# Reshaping a minibinder for a Microbulbifer DUF3574 protein

The site on this DUF3574 domain-containing protein from Microbulbifer mixes hydrophobic side chains with acidic and basic ones. A binder has to gain enough from covering the greasy parts while compensating any polar group that it strips of water.

The target sequence was: MALRRMHGTRIKLLFASLMVATIAACGGPSALRCQPGETRQFHDLLYFGTAIGSPPVAEVSETQWQGFVDEVLSRHFADGLTVIPAAGQWKPAAGVPLRERSYVLSLVHSGSPEVESSISAAIDHYKRAFDQESVLRVRSPACVAFR

The 73-residue starting minibinder was: MRHDFSFSLIKQITELVEELFPEANMAIAMRDGNNVHIEVKDKDGELLGILEVKVDEDDEIIEVKLVYEREEQ

Computed backbone of the complex, before any changes:
């Protein structure tokens, strides 16, 4: 299914000619109100696709993924990490529907420069190792507690 | 949060970011209902631009607004 513009929906590109330089509108930890005993943090989801090439000509194997986890992710996130295997189907703008395995890295962290550097390094490594162009990172503020 | 981002939406955002920002290394998305706020960064972690998009009930992007774009100079 072509979920973008193929159903008569048009993407409107709006240019905003404004001097707004603020980035804080993204719901950082200071905007979140947590209960007593909770800590304001970030919850990040990093989506690692396994298709290589466009159109796909190869795929990141389970063995290659495990190697990336063991050699890169575990070293950058030694305190712990969560990996969620996922599968998706989508239709690129041109062509037939595609199916892709993916892996989602779930991180809860303070947003420190060290953690941001680790995230950037992990992304750079994955992109070079498996010929990926960019990584989508979904960030939410979160209230975190151990109970 | 996981339930707010279908694979289709992830792919749509990724393709949009790569089309609009050839230097993009990472896009950071935050969703509030039908609105998605996206910060696009280069390989050095510097902000390239900010997008705000609207989606319909099927997570199809129906509106794109370029809120900020870094000068190329």
């Amino acid at each position: 299914m072509a979920l973008r513009r193929m159903h008569g929906t048009r993407i409107k590109l709006l240019f905003a000619s404004l001097m707004v330089a603020t980035i804080a509108a993204c719901g950082g930890p200071s905007a979140l109100r947590c209960q007593p005993g909770e800590t304001r943090q970030f919850h990040d989801l990093l989506y690692f696709g396994t298709a290589i090439g466009s159109p796909p000509v190869a795929e990141v194997s389970e063995t290659q993924w495990q190697g990336f986890v063991d050699e890169v992710l575990s070293r950058h996130f030694a305190d712990g990490l969560t990996v969620i295997p996922a599968a998706g189907q989508w239709k690129p703008a041109a062509g037939v529907p595609l199916r892709e395995r993916s892996y989602v890295l779930s991180l809860v962290h303070s947003g420190s420069p060290e953690v941001e550097s680790s995230i950037s390094a992990a992304i750079d490594h994955y992109k070079r190792a498996f010929d990926q162009e960019s990584v989508l990172r979904v960030r939410s503020p979160a209230c975190v507690a151990f109970r | 949060m996981r339930h707010d981002f279908s694979f289709s939406l992830i792919k749509q955002i990724t393709e949009l970011v790569e089309e609009l920002f050839p230097e993009a290394n990472m896009a950071i998305a935050m969703r509030d209902g039908n609105n998605v706020h996206i910060e696009v960064k280069d390989k050095d972690g510097e902000l390239l631009g900010i997008l705000e998009v609207k989606v319909d009930e099927d997570d199809e992007i129906i509106e794109v607004k370029l809120v900020y774009e870094r000068e190329e100079q």

Every structure, and every judgement that binding rose, fell or held, was computed rather than measured. Each step made one replacement in the running best binder, initially the starting design.

## Valine in place of Phe5

Phe5 lay in a loop near the binder's N-terminus, with no assignable contacts because the starting design could not be placed reliably on the target. The valine variant's predicted grip was tighter than before. Val5 rested against target Val138, suggesting that a compact hydrophobic group suited this spot better than an aromatic ring. The replacement was carried forward.

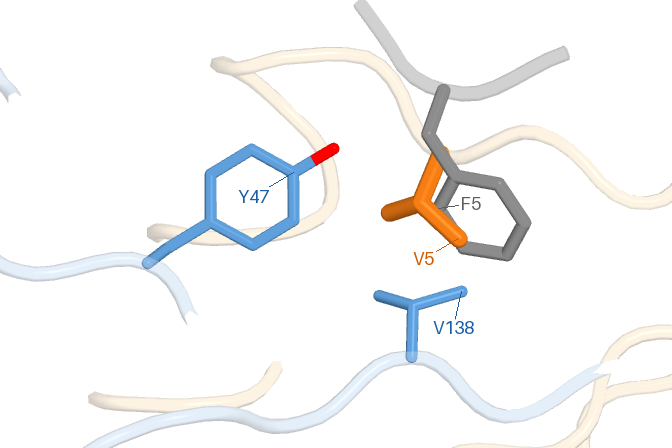
Valine (orange) in place of Phe5 (gray), with target Tyr47 and Val138 in blue. Dashes in these pictures mark polar contacts in a single prediction; the discussion ignores those that don't recur across predictions.

## Alanine in place of Ile28

Ile28, in the binder's first strand, lay against target Arg137 and Arg139. With alanine there, binding was predicted to be much poorer, and isoleucine stayed. No dependable binding mode remained. Arginine has a hydrocarbon stem beneath its charged tip, and a methyl group was probably too short to cover those stems.

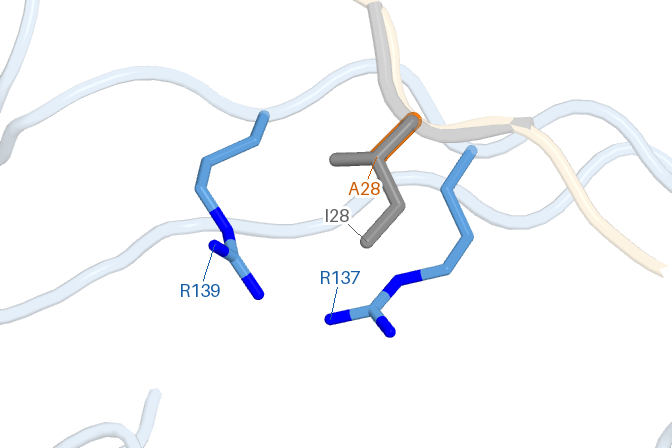
Alanine in place of Ile28, overlaid on the earlier pose, with target Arg137 and Arg139.

## Glycine in place of Ala29

Next along the strand, Ala29 made main-chain hydrogen bonds with the backbone of target Arg137 and Arg139. Against the running best, the computed outcome for glycine was a large loss, and it was discarded. The variant had no reliable placement. Glycine can form the same bonds, but its flexibility probably made an ordered strand more costly.

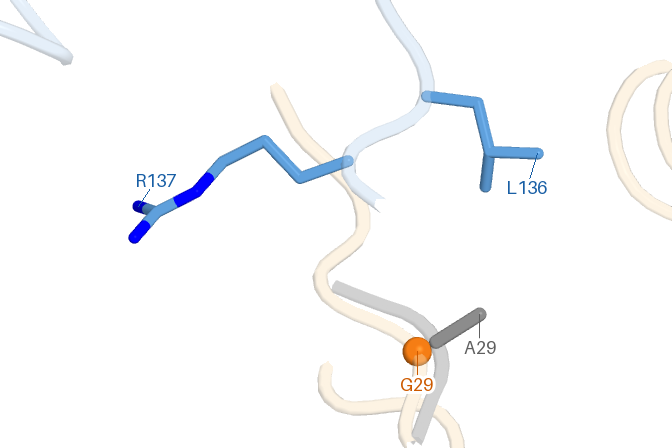
Glycine in place of Ala29, overlaid on the earlier pose, with target Leu136 and Arg137.

## Tryptophan in place of Asn25

Asn25, in the same strand, touched and hydrogen-bonded to target Lys127 and paired its backbone with target Val135. The tryptophan variant's modelled grip was about as tight as before, so asparagine remained. In a shifted pose, Trp25 kept the backbone pairing and lay against target Ile123, Asp124 and Lys127. Broader packing may have offset the lost hydrogen bond.

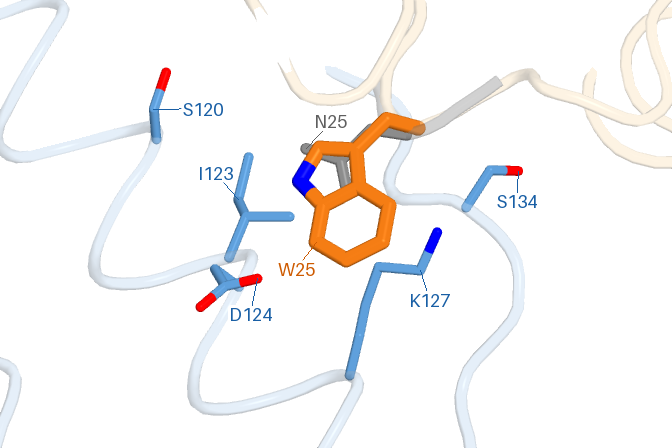
Tryptophan in place of Asn25, with target Ser120, Ile123, Asp124, Lys127 and Ser134.

## Serine in place of Glu18

Glu18, in the binder's first helix, hydrogen-bonded to target Ser134 but also pressed against target Glu133, bringing like charges together. With serine, binding was expected to be much better, and this variant became the running best. Ser18 still touched Glu133, while the binder shifted and its Asn25 lost the hydrogen bond to target Lys127. Relief of charge repulsion plausibly outweighed the bonds given up.

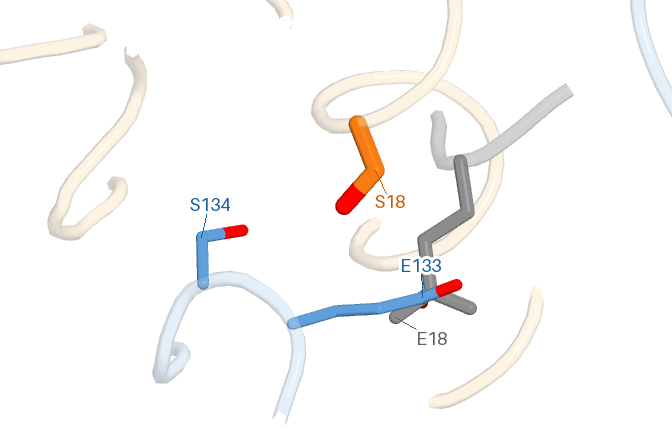
Serine in place of Glu18, with target Glu133 and Ser134.

## Tryptophan in place of Ile10

Ile10, on that helix, nestled against target Tyr47 and Leu136. The predicted outcome for tryptophan was a heavy loss, and isoleucine was retained. The complex no longer had a well-defined arrangement, probably because the indole was too large for the space between helix and target.

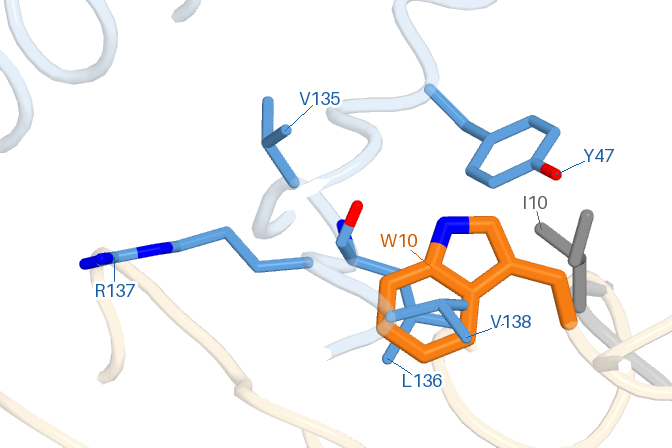
Tryptophan in place of Ile10, overlaid on the earlier pose, with target Tyr47 and Val135 through Val138.

## Threonine in place of Phe7

Phe7, early in the binder's helix, lay over target Gly88 and Trp90. The threonine variant's computed grip was far looser, and it was set aside. The binder moved, leaving Thr7 against target Gly88 and Gln89. A ring can cover the backbone that a glycine leaves exposed, which a small polar side chain presumably did less well.

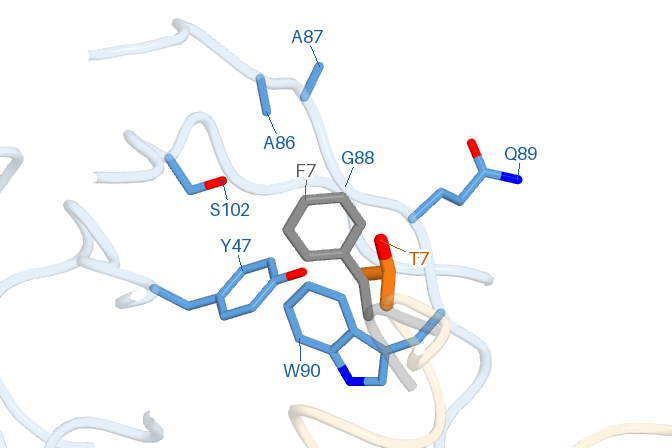
Threonine in place of Phe7, with target residues including Tyr47, Gly88, Gln89 and Trp90.

## Methionine in place of Glu19

Glu19, late in the helix, touched target Met6. With methionine, binding was predicted to be comparable, and the running best stood. The pose changed and Met19 found no lasting partner, so the original contact probably contributed little.

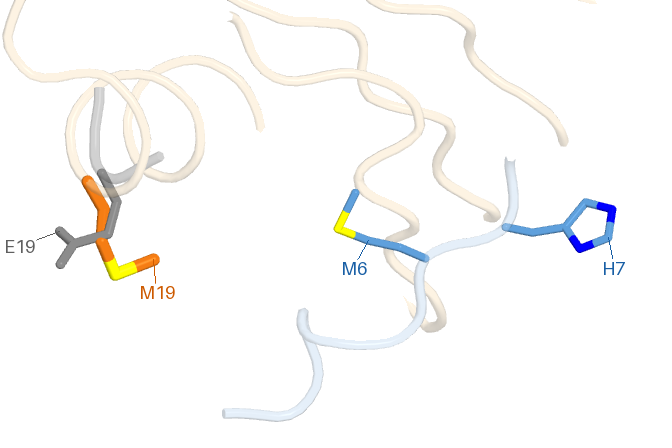
Methionine in place of Glu19, with target Met6 and His7.

## Phenylalanine in place of Ala24

Ala24, in the loop before the binder's first strand, hydrogen-bonded through its backbone to target Lys127. The modelled outcome for phenylalanine was a large loss, so alanine stayed. The variant could not be positioned with confidence. The ring may have crowded the target or distorted the loop, though the backbone contact alone did not explain the result.

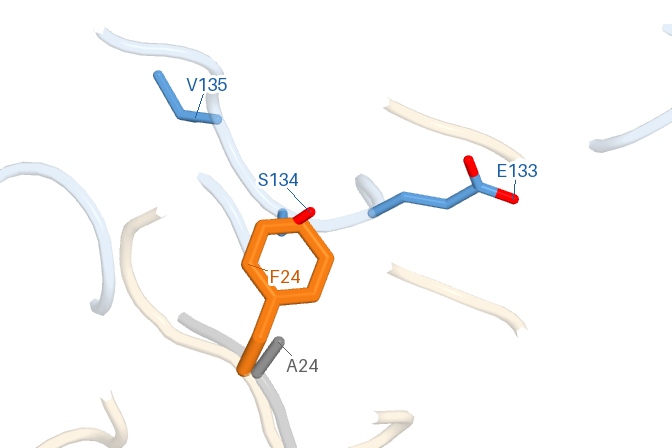
Phenylalanine in place of Ala24, overlaid on the earlier pose, with target Glu133, Ser134 and Val135.

## Valine in place of Ile13

Ile13, midway along the helix, leaned on target Leu136. The valine variant's predicted grip was looser, and it was not kept. Val13 still reached Leu136, but with one carbon fewer it probably filled the space less completely.

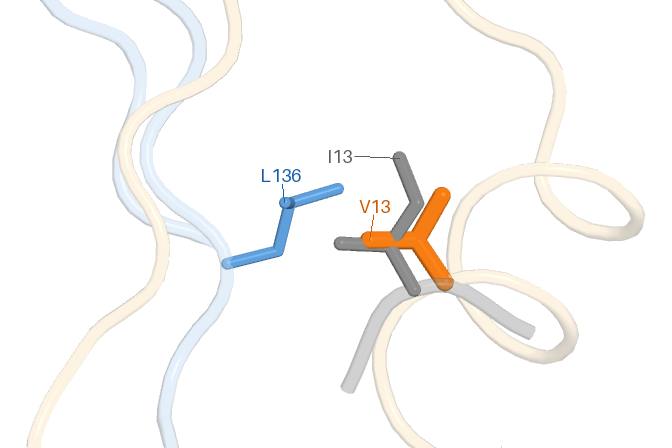
Valine in place of Ile13, with target Leu136.

## Leucine in place of Ile13

The same isoleucine, against target Leu136, was next exchanged for its isomer. With leucine, binding was expected to be comparable, and Ile13 remained. Leu13 preserved the contact. Taken with the valine result, this suggested that hydrophobic volume mattered more here than the position of the branch.

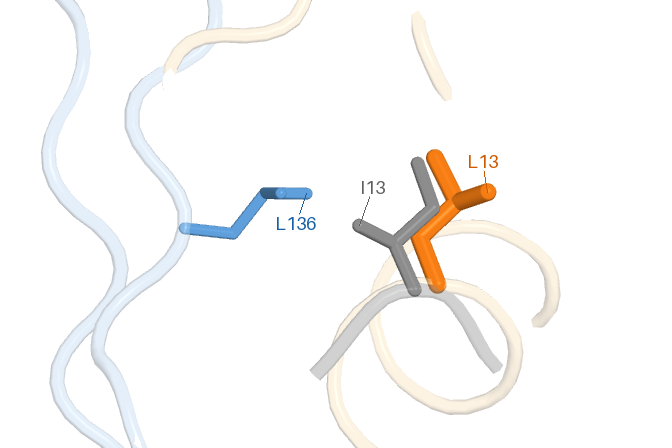
Leucine in place of Ile13, with target Leu136.

## Threonine in place of Ala27

Ala27, in the first strand, paired its backbone with target Val135 and Arg137. Relative to the running best, the computed outcome for threonine was a large loss, and it was dropped. Thr27 kept the pairing and touched target Leu136, but binder Ile13 lost its contact with that leucine. Binder Asn25 also came against target Lys127 and gave up target Ser120 and Ile123. The added bulk seemed to have disturbed neighbouring contacts.

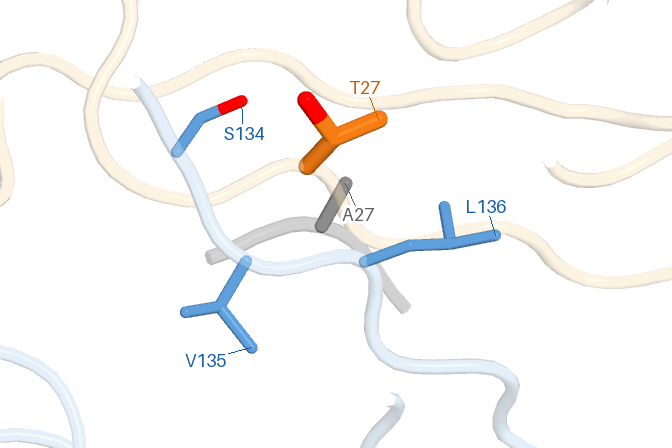
Threonine in place of Ala27, with target Ser134, Val135 and Leu136.

## Threonine in place of Val5

Val5, the loop residue introduced earlier, sat against target Val138. The threonine variant's modelled grip was looser, so valine was retained. Thr5 made the same contact with nearly the same shape, which pointed to the cost of putting a hydroxyl against a hydrophobic partner.

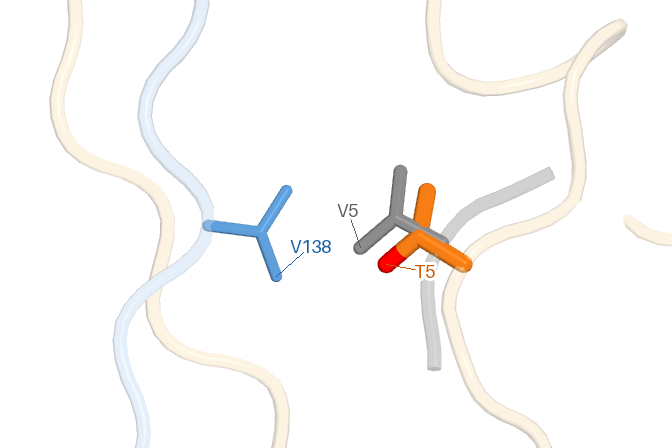
Threonine in place of Val5, with target Val138.

## Glutamate in place of Lys65

Lys65, in the binder's fourth strand, had no persistent contact with the target. With the charge reversed, binding was predicted to be comparable, and lysine stayed. Glu65 found no regular partner either, consistent with a position outside the working interface.

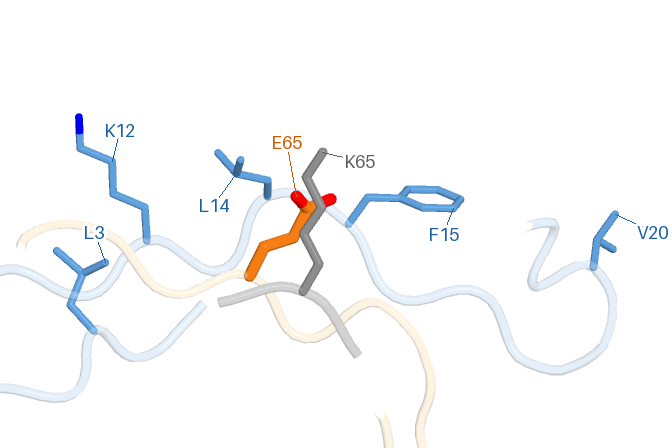
Glutamate in place of Lys65, with target Leu3, Lys12, Leu14, Phe15 and Val20.

## Threonine in place of Met26

Met26, in the first strand, touched target Ser120, Ile123 and Arg137. The predicted outcome for threonine was a gain, and it was carried forward. In an adjusted pose, Thr26 kept the Ile123 and Arg137 contacts and added a hydrogen bond to the backbone of target Val135. That bond and threonine's preference for strands may both have helped.

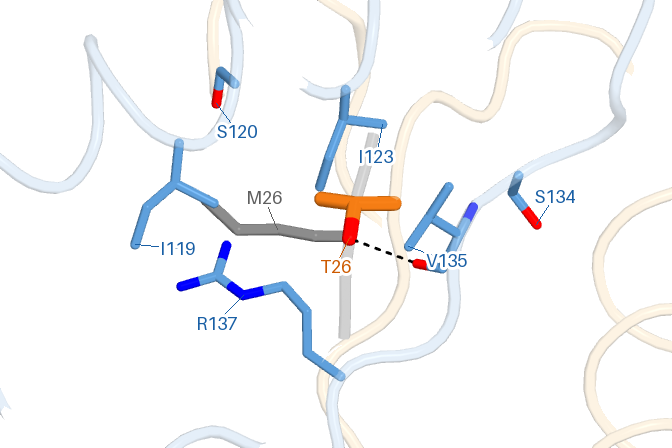
Threonine in place of Met26, with target residues including Ser120, Ile123, Val135 and Arg137.

## Leucine in place of Val17

Val17, in the first helix, only grazed target Ser134. The leucine variant's computed grip was far looser, and valine stayed. No trustworthy pose emerged. So faint a contact did not explain the loss, although the longer side chain may have upset the binder's own packing.

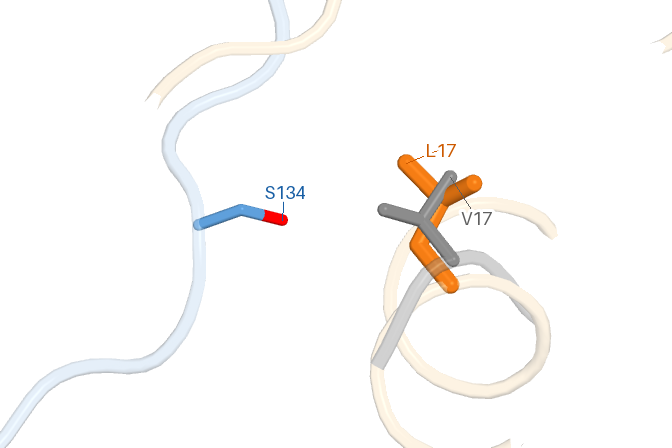
Leucine in place of Val17, overlaid on the earlier pose, with target Ser134.

## The resulting design

The overall best carried valine in place of Phe5, serine in place of Glu18 and threonine in place of Met26, and was predicted to bind far better than the start.

Its sequence was: MRHDVSFSLIKQITELVSELFPEANTAIAMRDGNNVHIEVKDKDGELLGILEVKVDEDDEIIEVKLVYEREEQ

In its confidently modelled interface, the binder's first strand ran along target Val135 to Arg139, with the first helix alongside. Binder Ser18 now hydrogen-bonded to target Glu133, and binder Phe7 covered target Tyr47 and Ala86 through Gly88. Binder Lys11, never varied, lay against target Trp90 and formed a salt bridge with target Glu100.

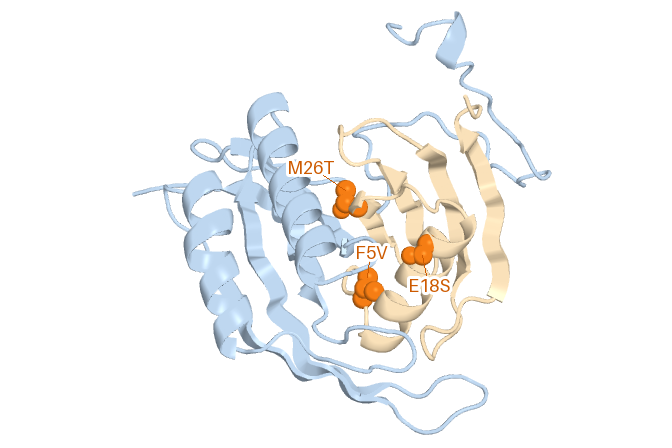
The final complex, with the target pale blue, the binder pale orange and the replacements Val5, Ser18 and Thr26 as orange spheres.

## What this target wants from a binder

The predictions favored a strand that paired with the target's backbone through binder positions 25, 27 and 29. Along it they preferred threonine at 26, a small side chain at 27, a substantial hydrophobic one at 28 against the target's arginines, and alanine over glycine at 29.

Beside that strand, they favored closely sized hydrophobic groups on the binder: valine at 5, an aromatic ring at 7, isoleucine at 10, and isoleucine or leucine at 13. At 18, facing target Glu133, small neutral serine was preferred to an acid. The replacements tried at 19, 25 and 65 made little predicted difference. The models argued against added bulk at 10, 17, 24 and 27, against trimming 7, 13 or 28, and against a hydroxyl at 5.